Side-chain swaps in a nanobody modelled against dipicolinate synthase

Target, dipicolinate synthase from Gammaproteobacteria (possibly a single domain): MANPPTEELTILRWPEVSKRTGYKSKSHVEQLEKKGLFPPSVKIGSRAKGWVSVEITEWIQERIAESRGKMGDAA

Starting nanobody: QVQLVETGGGSVQAGDSLTLSCAASERISSIHRMGWYRQVPGKEREPVAALYVLTDGTNYADSVEGRFTISRDNAKNTMYLRMSSLKPEDTAVYYCAAHVRLGPLEFKKYWGQGTQVTVSS

Predicted structure:
């Protein structure tokens, strides 16, 4: 087997983002986005938006690493 | 190991523009996220702008949206923060940062030494 599969770039809509991140409030996540604490949404039409799957995955992984002491600051 | 060097800080008047530069010792295309933070004495560093390198996605703090623009030049291995319509409340030490994945669940954030921006009314 080659290396683990590379995650495909897909656009996730809010229900999937909610399911993956555990956040239940879209407005709370949008507030985090405006503070630079959540990946930016991508407009996918005049009234639709989503989030990039790889960036959501990386955000989740960062939260896990931080919780488990695997997030360090370099000088 | 990533080293970051900020330049471009200085003193300006309210309403002026200023561009900060952040030169990186590693290729920016190899870093998954970069950004700018700022710190006022007595407060914690706060995020100002972020750049997601894979997609060129950006986000900004509400206080700077519409006035600041983050960008990069891969050929010069440099990230920029163009600041316009500066206000006295933008006065701070500005730091660039690189968020580097060291493993599946291990990350490290590298910081520059900071550059002072002072905006007089």
């Amino acid at each position: 087997m080659a290396n683990p599969p590379t995650e495909e770039l897909t656009i996730l809509r809010w229900p999937e983002v909610s399911k993956r991140t555990g956040y239940k409030s879209k407005s709370h996540v949008e507030q985090l986005e405006k503070k630079g604490l959540f990946p930016p949404s991508v407009k996918i039409g005049s009234r639709a938006k989503g989030w990039v799957s790889v960036e959501i995955t990386e955000w989740i992984q960062e939260r896990i690493a931080e919780s488990r002491g695997k997030m360090g600051d370099a000088a | 190991q990533v080293q970051l060097v900020e330049t471009g800080g200085g003193s300006v008047q309210a309403g002026d523009s200023l561009t900060l530069s952040c030169a990186a010792s590693e290729r920016i295309s190899s870093i998954h996220r970069m950004g700018w933070y700022r710190q006022v004495p007595g407060k914690e560093r706060e995020p100002v702008a972020a750049l997601y390198v894979l997609t060129d996605g950006t986000n900004y703090a509400d206080s700077v949206e519409g006035r600041f623009t983050i960008s990069r030049d891969n050929a010069k291995n440099t990230m920029y923060l163009r600041m316009s319509s500066l206000k006295p409340e933008d006065t701070a030490v500005y730091y660039c940062a690189a968020h580097v994945r060291l493993g599946p669940l291990e990350f490290k954030k590298y910081w520059g030494q900071g550059t002072q921006v002072t905006v007089s009314s």

The site centred on a target helix bearing the acidic residues E55, E58 and E62. The binder's CDR1 met this helix, and CDR2 reached from it to the target loop around P39 and P40. CDR3 covered target Q61, I64 and A65 and paired its backbone with the stretch from K70 to A74. Residues are numbered sequentially along each chain, without an antibody scheme, and all swaps were in the binder. Every structure and effect described here was computed, and none was confirmed by experiment.

Mutant 1. F107L replaced a CDR3 phenylalanine that lay against target Q61, E62, A65 and M71 and shared backbone hydrogen bonds with K70 and G72. The predicted effect was weaker binding, so the start remained the parent sequence, the best design so far. No reliable pose emerged, but leucine plausibly covered this surface less well than the broad ring.

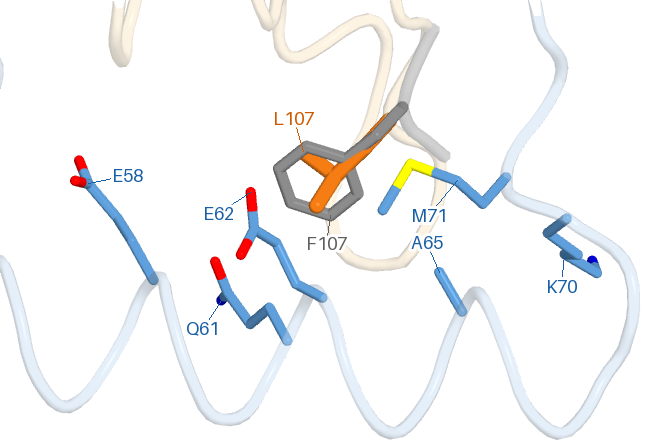
F107L beside target Q61, E62, A65 and M71, with the old side chain gray, the new one orange and target residues blue. Here and below, any dashes link polar atoms that lie close in one sampled model; the description keeps to bonds found in a majority of the models.

Mutant 2. K108L removed the charge from a CDR3 residue touching target A74. Engineered into the parent sequence, it tightened modelled binding and was carried forward. The leucine rested against target G72, and a nonpolar side chain may have suited the exposed backbone of this small residue better than a flexible, charged one.

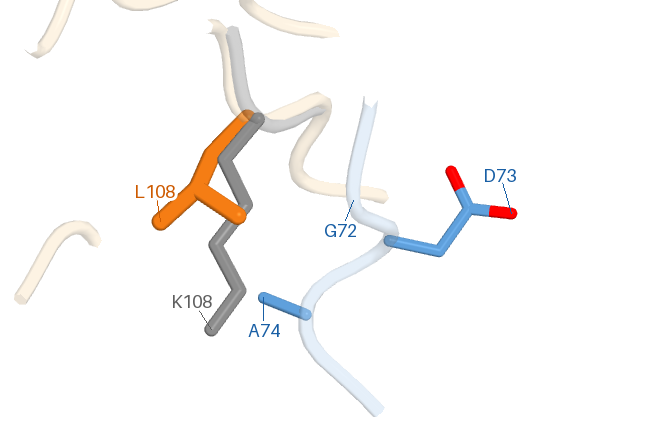
K108L beside target G72, D73 and A74.

Mutant 3. K109Y changed the next CDR3 lysine, whose backbone was hydrogen-bonded to target G72 and A74. With this swap, recognition was predicted to deteriorate, and the lysine stayed. Tyrosine kept those bonds and added contact with target M71, so the contacts did not explain the decline. Losing a positive charge near target D73 may have contributed.

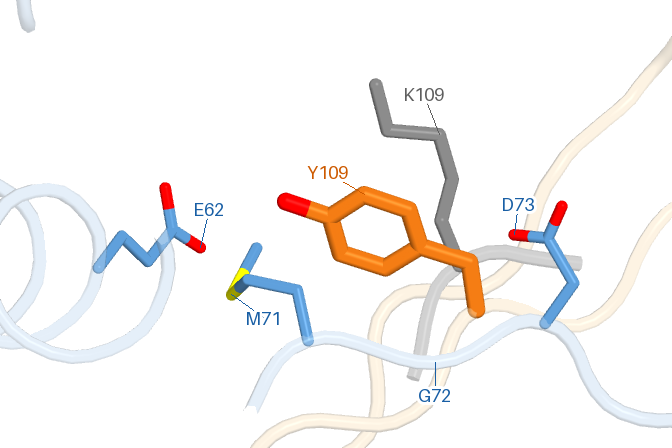
K109Y beside target E62, M71, G72 and D73.

Mutant 4. Y52W enlarged a CDR2 ring lying against target P39, P40 and E55, while L108A shortened the leucine at target G72. The mutant was computed to bind about as tightly as the parent sequence and was not adopted. Tryptophan exchanged target E55 for F38, and alanine still reached G72. Binder P47, T55 and N59 gained contacts, while binder D62 lost its backbone bond to target K34. The swaps could have been individually neutral or have offset each other.

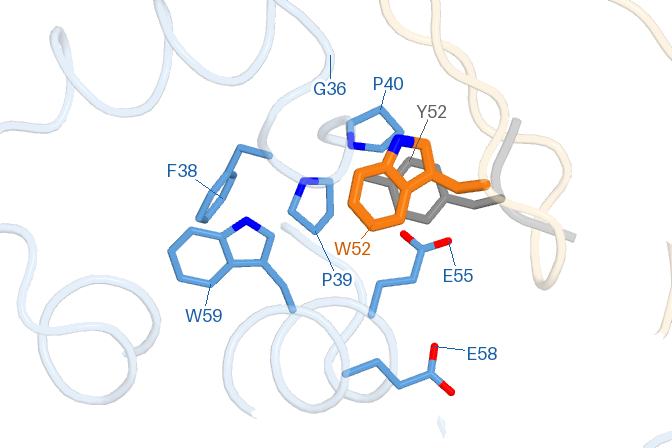
Y52W beside target F38, P39, P40 and E55.

Mutant 5. H99I altered a CDR3 histidine that only grazed target E62. As a result, predicted affinity increased, and the swap joined the parent sequence. Isoleucine made only marginal contact with target E62 and M71. Elsewhere, binder T55 shifted from target V52 to E55, binder E106 met target K70, and binder L54 eased away from target V54. The benefit may therefore have come indirectly, through the seating of the loops.

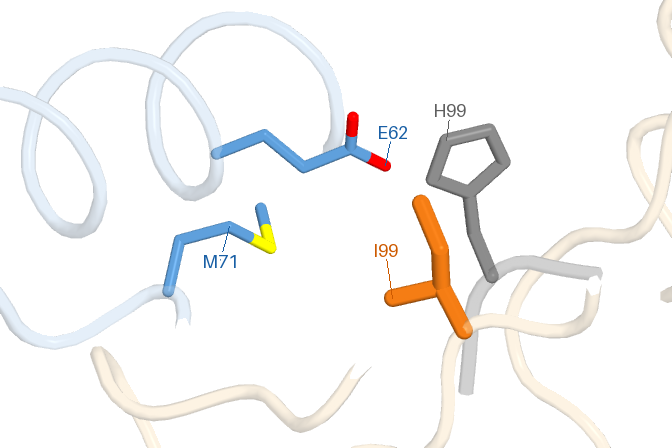
H99I beside target E62 and M71.

Mutant 6. L54P affected a CDR2 leucine now barely within reach of target P4, V54 and E58. It yielded a looser binder in the prediction and was discarded. Proline retained only a glancing contact with target E58. With so little contact to lose, its restriction of the loop backbone was a plausible cause.

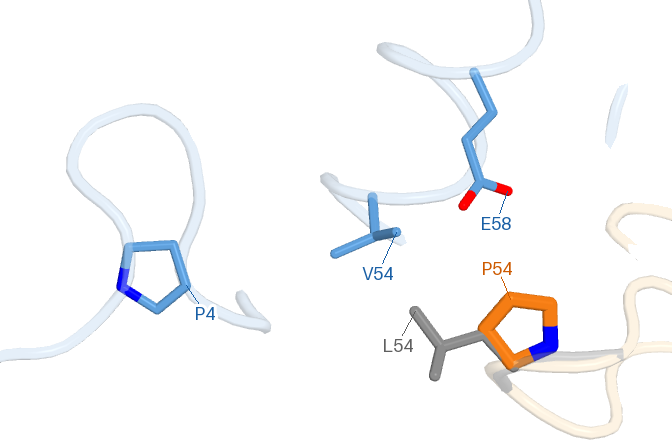
L54P beside target P4, V54 and E58.

Mutant 7. L105N put a polar amide in place of the CDR3 leucine resting on target Q61 and I64. The expected effect was much weaker binding, and leucine was retained. Asparagine touched only target I64. It probably shielded this nonpolar patch of helix poorly, while giving up water without a compensating hydrogen bond.

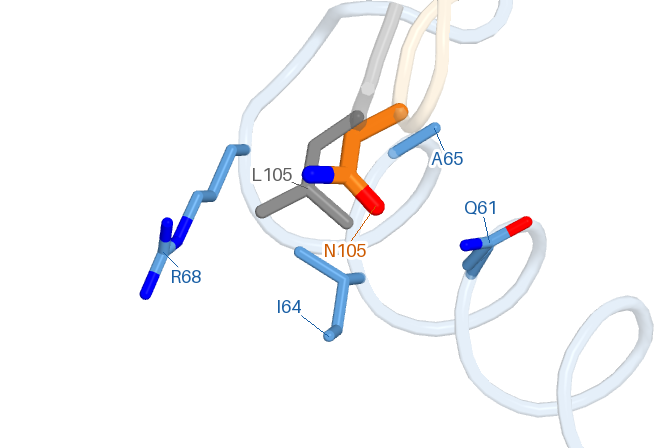
L105N beside target Q61, I64, A65 and R68.

Mutant 8. T55I replaced a CDR2 threonine that both touched and hydrogen-bonded to target E55. Introduced into the parent sequence, it greatly loosened predicted binding and was dropped. Isoleucine contacted target V52 and E55 but could not form the hydrogen bond. Both side chains are beta-branched, which pointed to the missing hydroxyl or the extra bulk as the cause.

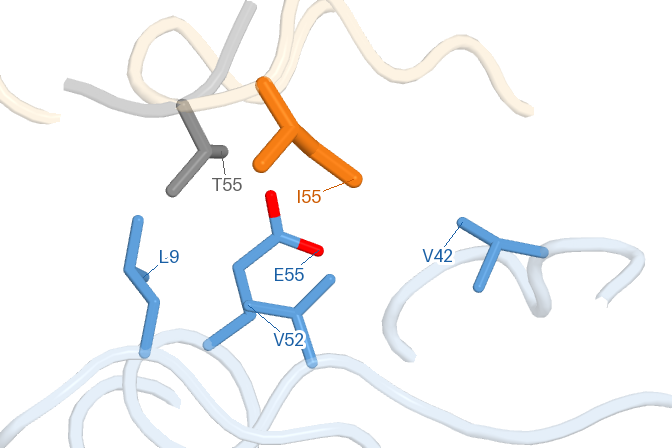
T55I beside target L9, V42, V52 and E55.

Mutant 9. F107L was made again, in the updated parent sequence, where the ring still lay across target Q61, E62, A65 and M71. Recognition was predicted to deteriorate sharply, and phenylalanine stayed. Leucine lost target Q61 but preserved the other contacts, including the backbone bonds to K70 and G72. Backbone pairing apparently could not make up for the missing aromatic surface.

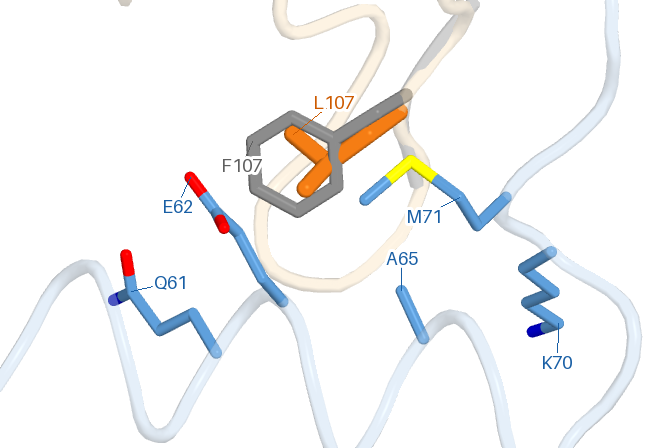
F107L beside target Q61, E62, A65, K70 and M71.

Mutant 10. Y52R placed a positive charge where the CDR2 tyrosine met target P39, P40 and E55. The mutant was modelled to bind more tightly and became the parent sequence. Arginine left the prolines, stayed against target E55 and formed salt bridges with E58 and E62. Binder T55 gained contact with target V54, while binder N59 lost a hydrogen bond to the backbone of target E33. Charge pairing with the acidic helix seemed to outweigh ring contact with the loop.

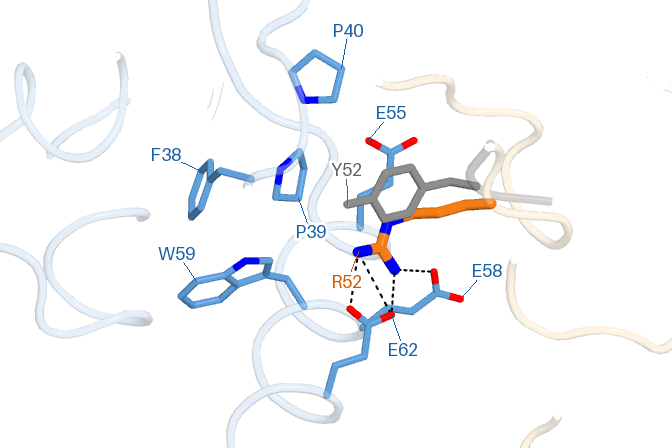
Y52R beside target P39, P40, E55, E58 and E62.

Mutant 11. R52E reversed the charge facing target E58 and E62, and T55I removed the hydroxyl bonded to target E55. Computed affinity fell steeply as a result, and neither swap was kept. The complex could not be placed with confidence. Repulsion between carboxylates was likely, but T55I had already been very costly alone, so the share due to R52E was unknown.

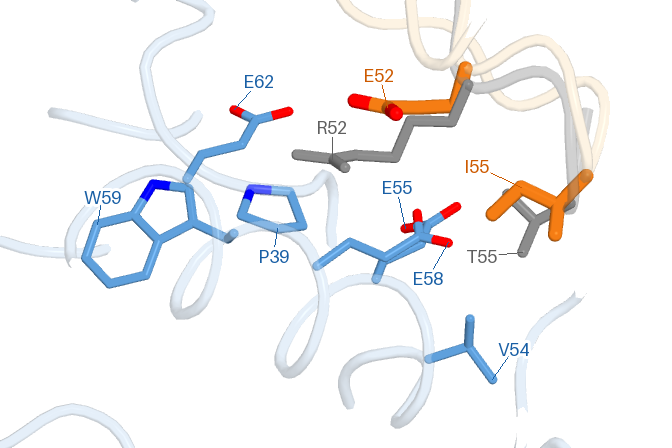
R52E and T55I beside target V54, E55, E58 and E62.

Mutant 12. G57A added a methyl group to a CDR2 glycine that skimmed target E55. It yielded a binder predicted to be about equivalent to the parent sequence, which was left unchanged. Alanine reached target P40, while binder T55 lost contact with target V54. This small gain and loss may have balanced.

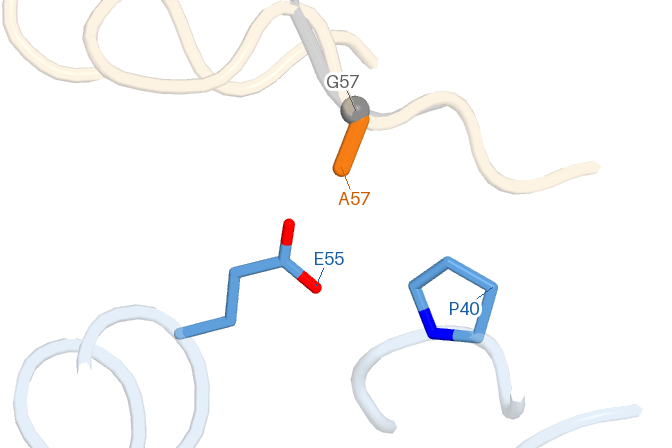
G57A beside target P40 and E55.

Mutant 13. R101K changed a CDR3 arginine hydrogen-bonded to target Q61, and L108F enlarged the leucine now lying along target G72, D73 and A74. The predicted effect was weaker binding, and both were set aside. Lysine kept the hydrogen bond and phenylalanine kept the same neighbours, so the contacts neither explained the loss nor assigned it to one swap.

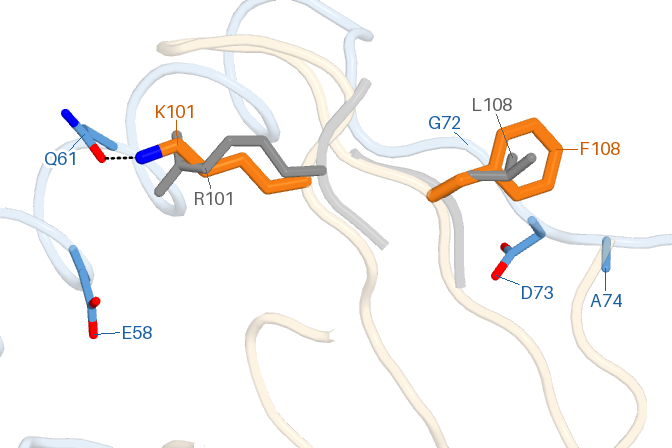
R101K and L108F beside target E58, Q61, G72, D73 and A74.

Mutant 14. T55K put a long cation in place of the threonine that sat against target V54 and hydrogen-bonded to target E55. Built into the parent sequence, it severely loosened modelled binding and was rejected. No dependable pose was obtained. Taken with T55I, this suggested that the position needed a compact hydroxyl-bearing residue, for which a complementary charge was no substitute.

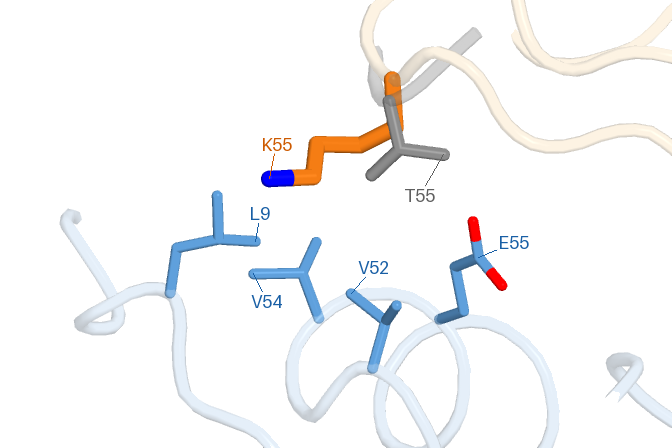
T55K, laid onto the earlier design's pose, beside target L9, V52, V54 and E55.

Mutant 15. Y110N shortened the tyrosine at the end of CDR3, which touched target A74. Recognition was expected to continue essentially unaltered, and the parent sequence stood. Asparagine also touched target A74, suggesting that this small contact did not require a ring.

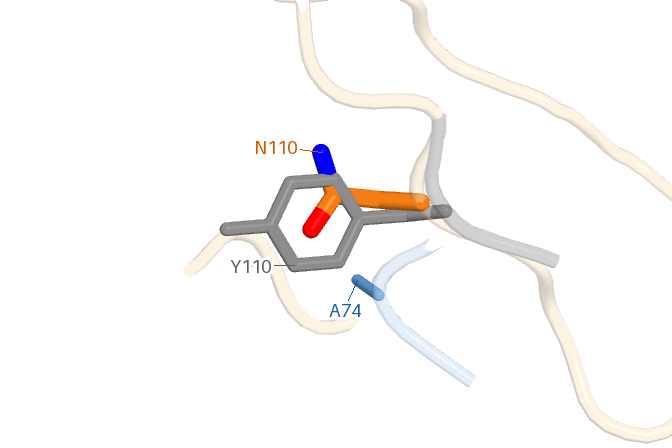
Y110N beside target A74.

Mutant 16. E106G removed a CDR3 side chain lying against target K70. Predicted affinity decreased in consequence, and glutamate was retained. Glycine scarcely reached the lysine. The lost contact, perhaps with greater flexibility next to binder F107, could account for the decline.

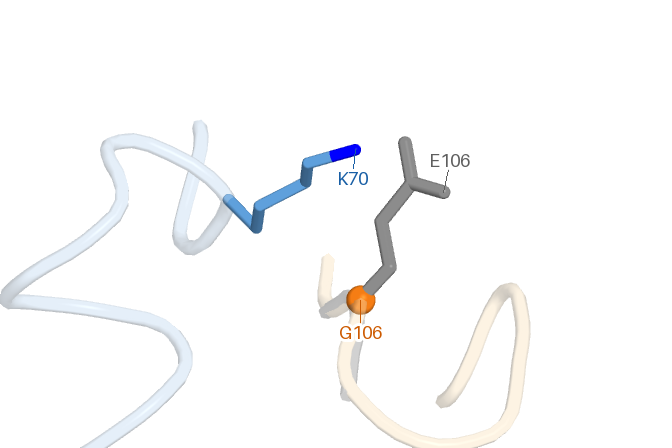
E106G beside target K70.

Mutant 17. N59Y replaced a CDR2 asparagine that touched target G36 and P40 and bonded to the backbone of F38, while Y110N again changed the residue at target A74. Together they yielded a tighter predicted binder, and both were carried forward. The new tyrosine lay against target K35 and G36 and hydrogen-bonded to the K34 backbone. Binder N110 still met target A74, now joined by binder Q1. Binder D62 lost its backbone bond to target K34, and binder W111 its hydrogen bond to target D73. Since Y110N alone had been about neutral, N59Y probably supplied the gain, perhaps through the longer reach of its ring.

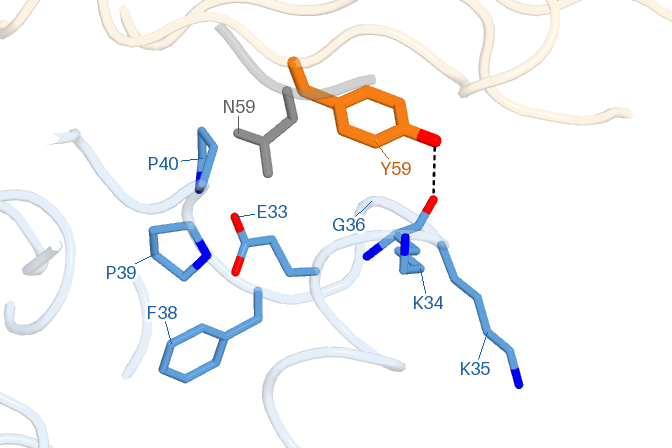
N59Y beside target K34, K35, G36, F38 and P40.

Mutant 18. H32N changed a CDR1 histidine that touched target E58 and hydrogen-bonded to E62. K109R accompanied it, replacing a lysine that met target M71, formed a salt bridge with D73 and paired with the G72 and A74 backbone. The mutant was computed to bind less tightly than the parent sequence and was not kept. Asparagine bonded to target E58 instead of E62, while arginine preserved the lysine's contacts and added a salt bridge to target E66. Binder T55 lost contact with target V54. Losing the bond to target E62 may have outweighed the new bridge, but neither swap was tested alone.

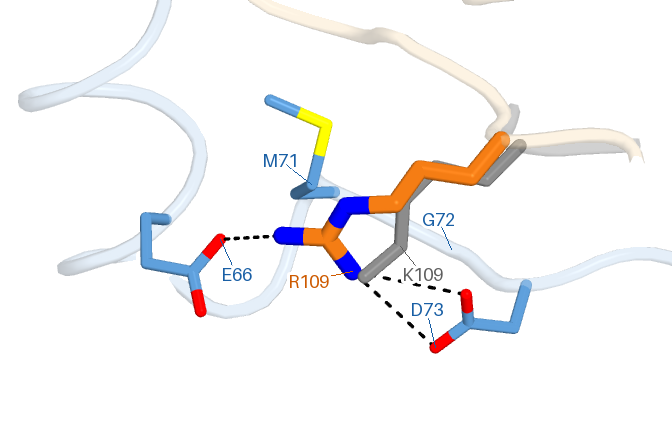
K109R beside target E66, M71, G72 and D73.

The best design overall was mutant 17, which carried Y52R, N59Y, H99I, K108L and Y110N. Its interface was modelled with confidence, and it was predicted to bind far better than the start.

Final sequence: QVQLVETGGGSVQAGDSLTLSCAASERISSIHRMGWYRQVPGKEREPVAALRVLTDGTYYADSVEGRFTISRDNAKNTMYLRMSSLKPEDTAVYYCAAIVRLGPLEFLKNWGQGTQVTVSS

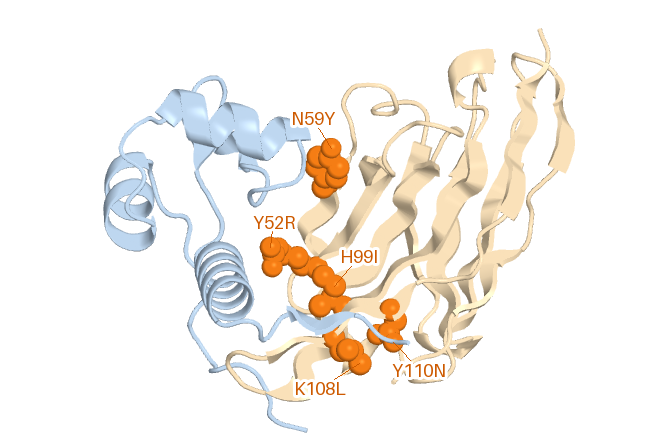
The whole final complex, with the target pale blue, the binder pale orange and side chains that differ from the start as orange spheres.

The predictions favored a binder that met the target's acidic helix with well-placed cations and hydrogen bonds. Binder R52 bridged target E58 and E62, alongside binder H32 and R33 at E62, while the compact hydroxyl-bearing T55 engaged target E55. Nearby, tyrosine appeared to suit binder position 59, against target K34 to G36.

In CDR3, the predictions favored an aromatic ring at 107 and a nonpolar side chain at 105, covering the target surface around Q61, I64, A65 and M71. They also preferred isoleucine at 99, glutamate at 106, leucine at 108 and lysine at 109, with the backbone paired along target K70 to A74. Binder positions 57 and 110 tolerated the swaps tried. The changes most strongly disfavored were a larger residue without the hydroxyl at 55, a polar amide at 105 and loss of the ring at 107. Proline at 54, glycine at 106 and tyrosine at 109 also weakened predicted binding, and an acid at 52 looked unsuitable, although it was never tested alone.